# Side-chain preferences of a minibinder against the ribonuclease P protein

The site on the protein component of ribonuclease P from Alphaproteobacteria posed a mixed chemical problem. Nonpolar side chains on its strands and an adjoining helix lay among flexible, positively charged lysines and arginines, so a binder had to cover hydrophobic surface while leaving those charges solvated or paired.

Target sequence: MSGRPALATLTKRADFVAASRAGRAGTPGFLLQARKRRETEADPTLVRVGFTCSKKVGNAVARNRAKRRLREAARTVLPEAGRPGWDYVLVGRAGATADRPYELLLGDLRRAVETVHAPKAPAP

Starting 85-residue minibinder: MSEEEKRRELYYDIKERLESFIKIARNFGFERSKRKGERLLREVERAYREDDPSLEELKRFMERAKDLYASFMRKDIVGGEGDDQ

Folding the sequences together gives this model.
Amino acid sequence: MSGRPALATLTKRADFVAASRAGRAGTPGFLLQARKRRETEADPTLVRVGFTCSKKVGNAVARNRAKRRLREAARTVLPEAGRPGWDYVLVGRAGATADRPYELLLGDLRRAVETVHAPKAPAP
Amino acid sequence: MSEEEKRRELYYDIKERLESFIKIARNFGFERSKRKGERLLREVERAYREDDPSLEELKRFMERAKDLYASFMRKDIVGGEGDDQ
Repeated sequence: MSGRPALATLTKRADFVAASRAGRAGTPGFLLQARKRRETEADPTLVRVGFTCSKKVGNAVARNRAKRRLREAARTVLPEAGRPGWDYVLVGRAGATADRPYELLLGDLRRAVETVHAPKAPAP
Repeated sequence: MSEEEKRRELYYDIKERLESFIKIARNFGFERSKRKGERLLREVERAYREDDPSLEELKRFMERAKDLYASFMRKDIVGGEGDDQ
């Protein structure tokens, strides 16, 4: 059975602001932000996800289309790849978020999640 | 950890943060923000190579890098889709 219904949605501006200050990974299709919550900030077993866009994406119709595509990708990928206790935000960009083939958006997200959780390389 | 190791780690943290920002700004099409990141990166690299900056000077560079990203997020990204709760 799909794990997709297990994702909770970020709705509070403060949570988006907090995620914007944390780790991040750019992809051809969007920007991923990831933040580990403190134990007191919500159910520590929950994966939460939020969606927004660059101002360059355009009007409300264009932004809603971009966010819908990112939401679908998140529902597919984050139940398996997201970590409990973490908030993720996907930021849509002009053109690519709406136009990139869906399979490539899925791959983008899988790699971005891996990147934001990767150990930091030692300084040379 | 020695002071030199702390400075080295912080320097490379600053570089990684700025390089990431530059790529993001480029990919999102924000040329002015990209150039601001590139300018700061060059300034940091020159300072580290030529001026032997203290840990405090490096911390100030890190704060400038964080401020650049925060300004980009505030000015060029639509606010989160949540409302005030």

All structures and binding effects came from computation, and none was measured. Each variant was compared with the parent sequence, meaning the best design up to that point.

## 1. M73K

M73K was flagged for a possible loss of predicted affinity. Met73, in binder helix 3, had rested against target Ser20, whereas the lysine variant could not be placed reliably. An added positive charge probably suited this basic surface poorly.

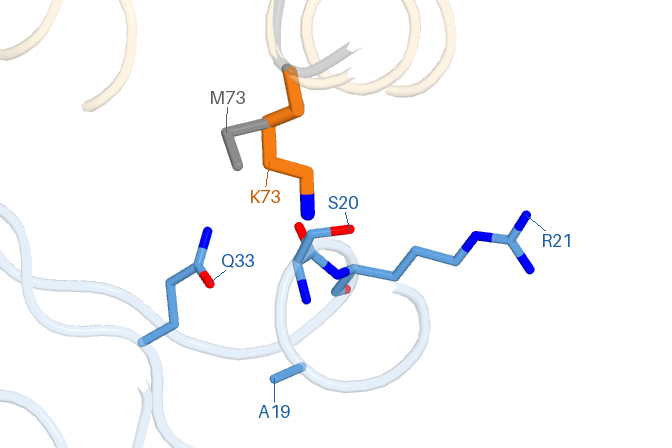
M73K is overlaid on the parent pose, with the old side chain gray, the new one orange, and target Ala19, Ser20, Arg21 and Gln33 blue. Only one of the repeated predictions is pictured each time, with dashes for its possible hydrogen bonds; only those that persist from model to model count as bonds in the text.

## 2. R17L

R17L was predicted to hinder binding severely. Arg17 in binder helix 1 lay near the like charge of target Arg24, yet removing that apparent repulsion left no dependable binding mode. The contacts did not explain the loss.

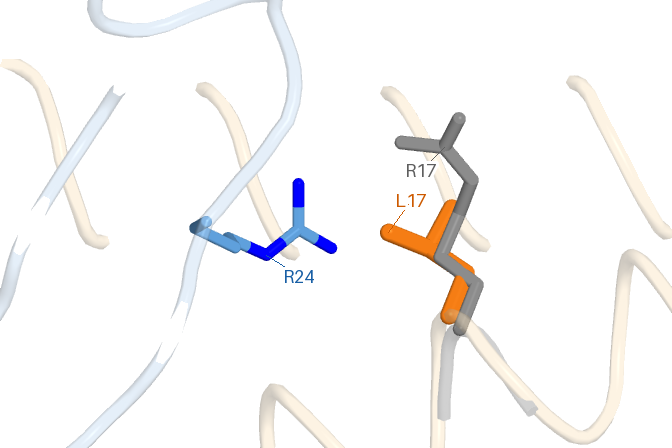
R17L is overlaid on the parent pose beside target Arg24.

## 3. Y69W

For modelled binding, Y69W was beneficial and was carried forward. Tyr69 in binder helix 3 had lain against target Arg24 and hydrogen-bonded to Gln33. Tryptophan kept the Arg24 contact, reached Leu31 and bonded instead to the Ser20 backbone. In this pose, the larger indole apparently combined broader packing with a well-placed donor.

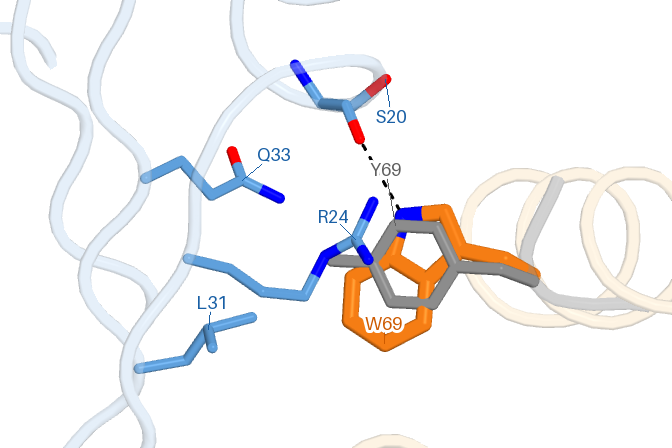
Y69W is shown with target Ser20, Arg24, Leu31 and Gln33.

## 4. E9Q

With E9Q, predicted binding worsened. Glu9 in binder helix 1 had only grazed target Ala123. Glutamine packed against that residue and hydrogen-bonded to its backbone, while binder Asp13 gained contact with target Lys120. Losing a negative charge near a basic protein may have outweighed these additions.

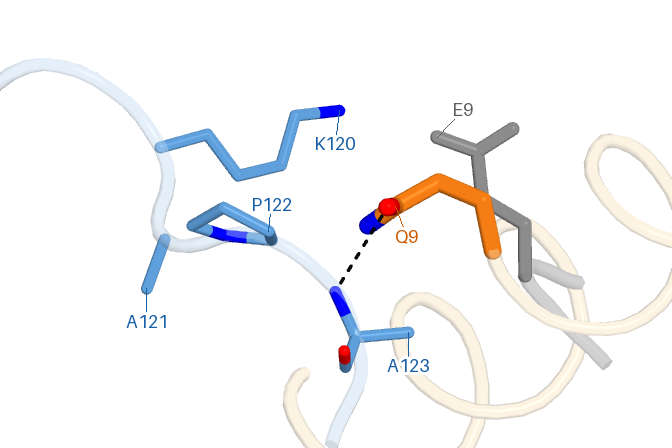
E9Q is shown with target Lys120 through Ala123.

## 5. F28W

The computed verdict on F28W was a greatly impaired binder. Phe28 in binder helix 1 had nestled among target Leu31, Ser54, Val91, Gly92 and Arg93. Tryptophan gave no trustworthy pose, suggesting that this niche could not accept the larger ring system.

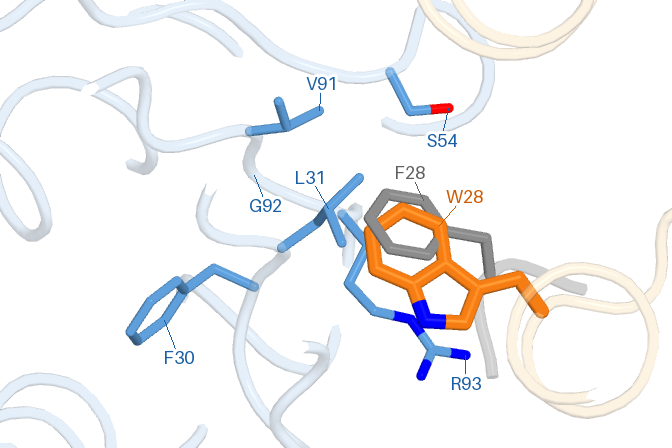
F28W is shown with target Leu31, Ser54, Val91, Gly92 and Arg93.

## 6. K75I

K75I made the binder far inferior to the parent sequence in predicted binding. Lys75 in binder helix 3 had hydrogen-bonded through its backbone to target Lys55. In a different pose, isoleucine packed against target Arg13 and shared a backbone hydrogen bond with it. The hydrophobic, β-branched residue may have favored a competing arrangement.

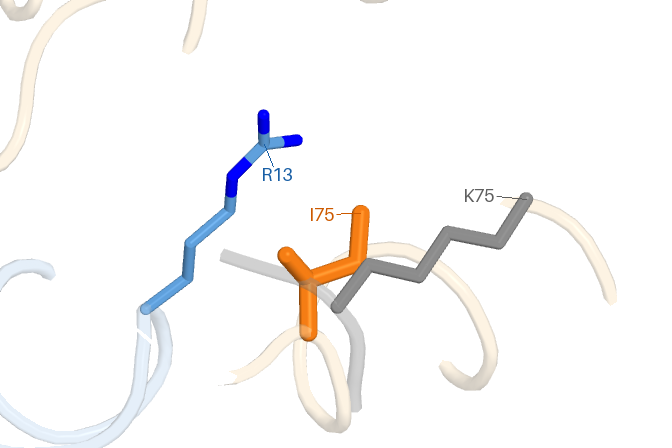
K75I is shown near target Arg13, with the parent overlaid on the new pose.

## 7. F30A

F30A registered a possible gain in computed affinity and entered the parent sequence. Phe30, in a binder loop, had contacted target Ser54 and Lys56, whereas alanine scarcely reached Lys56. Elsewhere, binder Ile24 met target Gly26, and the backbone of binder Arg74 bonded to target Lys55. Removing bulk may have let both helices settle more closely.

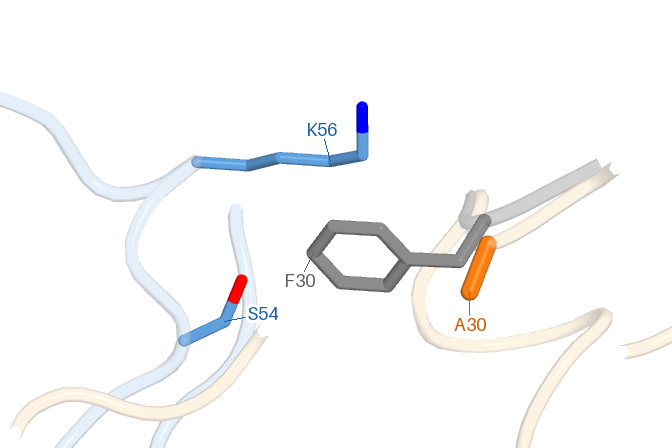
F30A is shown with target Ser54 and Lys56.

## 8. R74W

For this binder, R74W was expected to hinder binding greatly. Arg74 in binder helix 3 had formed a backbone hydrogen bond to target Lys55, and the variant's placement was uncertain. The bulky indole may have disturbed this segment, although a backbone contact alone could not explain the preference.

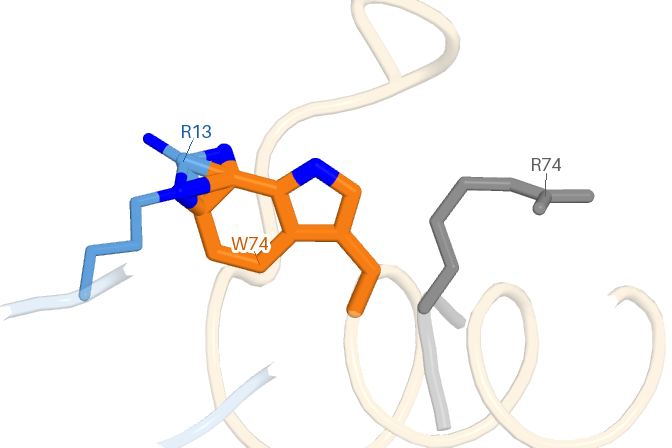
R74W is shown with target Arg13.

## 9. F28N/G79H

F28N/G79H was highly detrimental to predicted binding, and no reliable complex emerged. Binder Phe28 had covered target Leu31 and Val91, while Gly79 in the binder's terminal loop had only brushed target Thr52. A small amide would probably cover that nonpolar patch poorly, but the histidine could also have contributed.

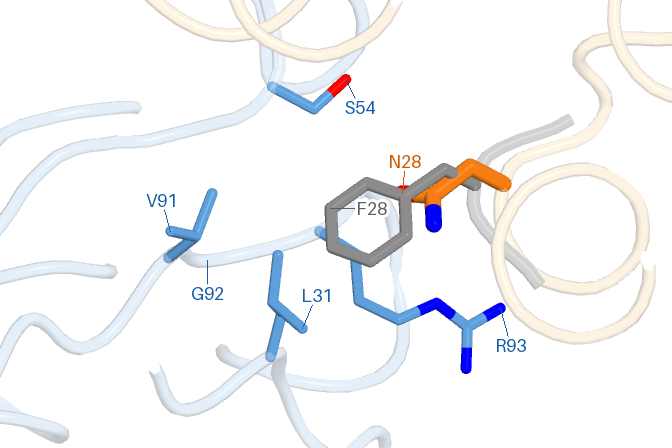
F28N is overlaid on the parent pose among target Leu31, Ser54, Val91, Gly92 and Arg93.

## 10. A30Y

Following A30Y, modelled binding worsened sharply. The binder's loop alanine had made marginal contact with target Lys56, whereas tyrosine lay against target Arg13 in another pose. Together with F30A, this suggested that a small residue suited the loop better than an aromatic one.

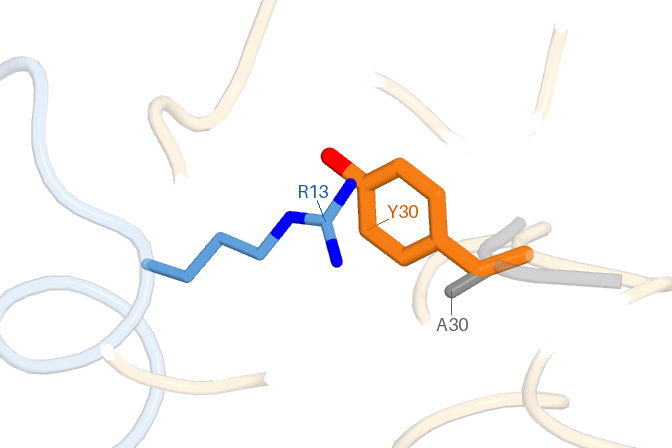
A30Y is shown near target Arg13, with the parent overlaid on the new pose.

## 11. G80Y

The G80Y variant was predicted to be an improved binder and became the parent sequence. Gly80 in the binder's terminal loop had hardly met target Phe16. Tyrosine spread across Phe16, Val17 and Ser20 of the target helix and hydrogen-bonded to the Phe16 backbone. The backbones of binder Gly79 and Tyr80 also bonded to target Arg13, although binder Val78 lost contact with target Arg63. A ring bearing a hydroxyl plausibly anchored the otherwise flexible tail.

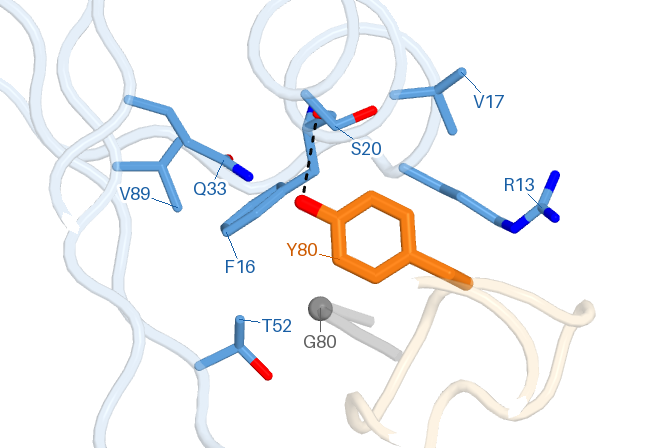
G80Y is shown with target Arg13, Phe16, Val17 and Ser20, with the parent overlaid on the new pose.

## 12. V78F

V78F left predicted binding far below that of the parent sequence. Val78, ending binder helix 3, had touched target Lys55 and made backbone hydrogen bonds with Thr52 and Cys53. Phenylalanine instead met target Val17 and Ser20, and binder Arg74, Gly79 and Tyr80 lost hydrogen bonds. Accommodating the rigid ring probably displaced these neighbors.

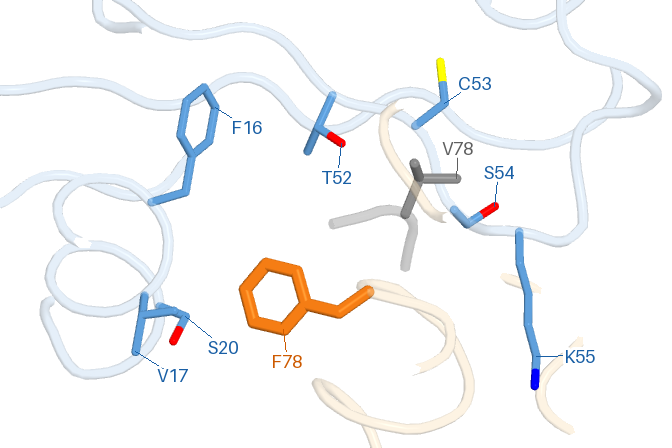
V78F is shown with target Val17, Ser20, Thr52, Cys53 and Lys55.

## 13. R8L/N27Q

R8L/N27Q raised the prospect of a large loss in computed affinity. In binder helix 1, Arg8 had hydrogen-bonded to the backbone of target Pro124, and the Asn27 backbone to target Arg93. The variant had no well-defined pose. Leucine lacked arginine's side-chain donors, but neither mutation was tested alone.

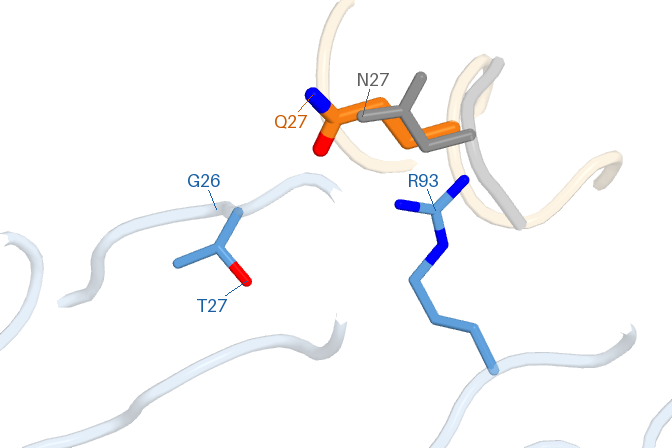
N27Q is shown with target Gly26, Thr27 and Arg93.

## 14. D76W

D76W markedly hindered modelled binding. This position in binder helix 3 kept its backbone hydrogen bond with target Lys55 and gained packing against Lys56. However, binder Phe28 lost contact with target Gly92, and binder Gly79 and Tyr80 lost bonds to target Arg13 and Phe16, respectively. Added bulk, or the removal of an acid beside two lysines, may have been responsible.

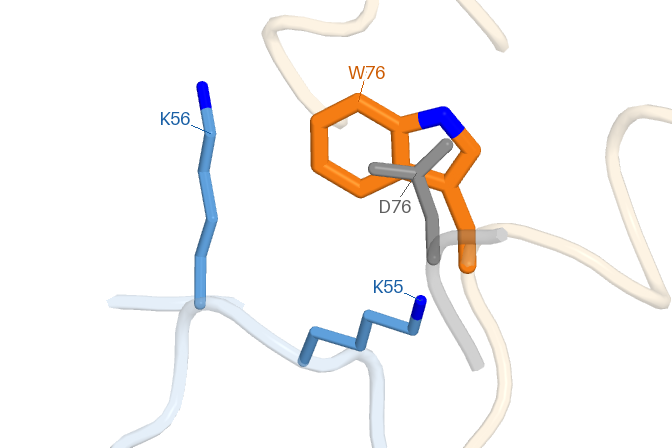
D76W is shown with target Lys55 and Lys56.

## 15. Y80E

As far as predicted binding went, Y80E was strongly detrimental. Glutamate in the binder's tail gave up tyrosine's packing against target Phe16, Val17 and Ser20 and only skimmed Arg13. The pose shifted, and binder Arg74 and Val78 lost their backbone hydrogen bonds to the target. Complementary charge was apparently no substitute for aromatic packing here.

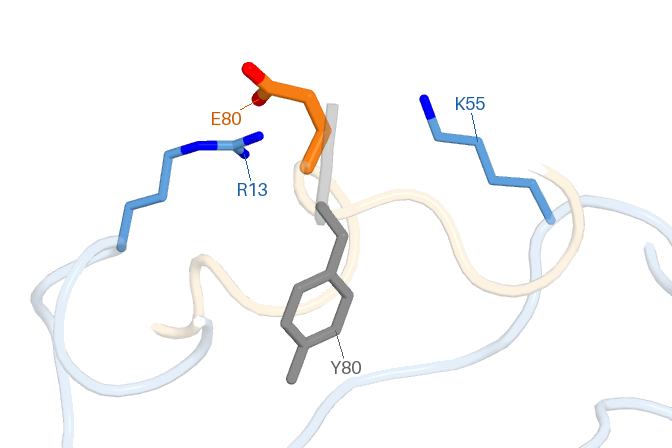
Y80E is shown with target Arg13 and Lys55, with the parent overlaid on the new pose.

## 16. W69S/V78L

With W69S/V78L, predicted binding improved, and both mutations in binder helix 3 were kept. Ser69 surrendered tryptophan's packing against target Arg24 and Leu31 and barely reached Ser20. Leu78 exchanged valine's backbone hydrogen bonds and Lys55 contact for packing against target Arg13, Phe16 and Thr52.

The pose shifted, and binder Arg17 now bonded to the backbones of target Ser20 and Arg21. Binder Ile24 lost contact with target Gly26, and binder Arg74 and Lys75 lost their bonds to target Lys55. Less bulk at one position and a longer aliphatic side chain at the other may have reseated the helix, but their contributions could not be separated.

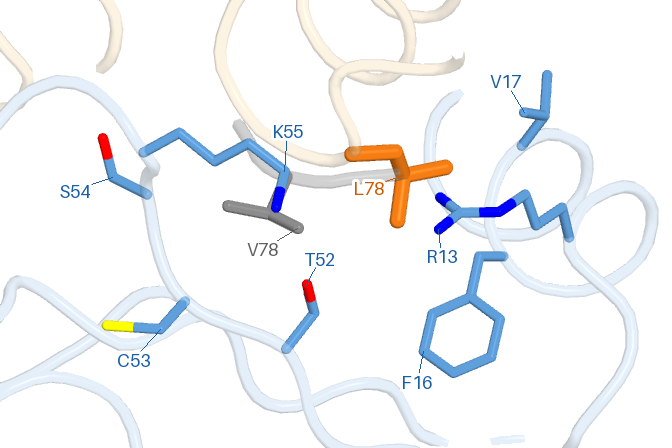
V78L is shown with target Arg13, Phe16, Val17 and Thr52 through Lys55.

## Final design and target preferences

The best design overall carried F30A/Y69S/V78L/G80Y and was predicted, in a confidently modelled complex, to bind far better than the start.

Final sequence: MSEEEKRRELYYDIKERLESFIKIARNFGAERSKRKGERLLREVERAYREDDPSLEELKRFMERAKDLSASFMRKDILGYEGDDQ

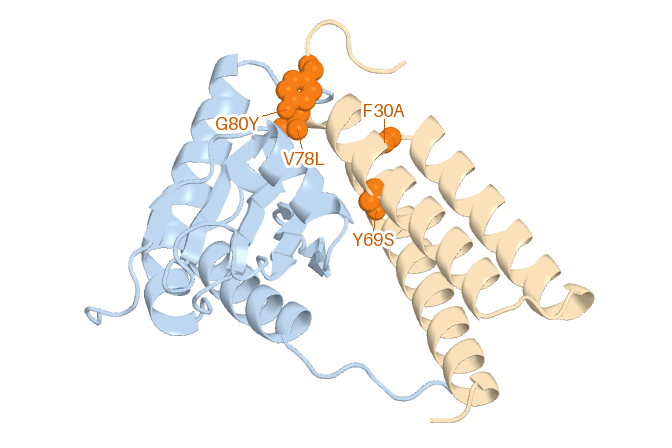
The final complex is shown with the target pale blue, the binder pale orange and side chains differing from the start as orange spheres.

The predictions favored a hydrophobic center. Binder Ile24, Phe28, Met73 and Ile77 covered the target strands around Leu31 and Val91, while binder Leu78 reached target Phe16. Around them, binder Asp13 paired with target Lys120, Glu16 with target Arg24, and Glu63 and Asp67 with target Arg21, although these salt bridges were not probed by mutation.

On the binder, the predictions preferred phenylalanine at 28, a small residue at 30, methionine at 73, arginine at 17 despite the nearby like charge, and an aliphatic residue at 78, with leucine tested only alongside Ser69. Tyrosine was preferred at 80, although it was not among the main contacts after the final shift. They disfavored aromatics at 30, 74, 76 and 78, tryptophan at 28, isoleucine at 75, lysine at 73 and removal of the acid at 9.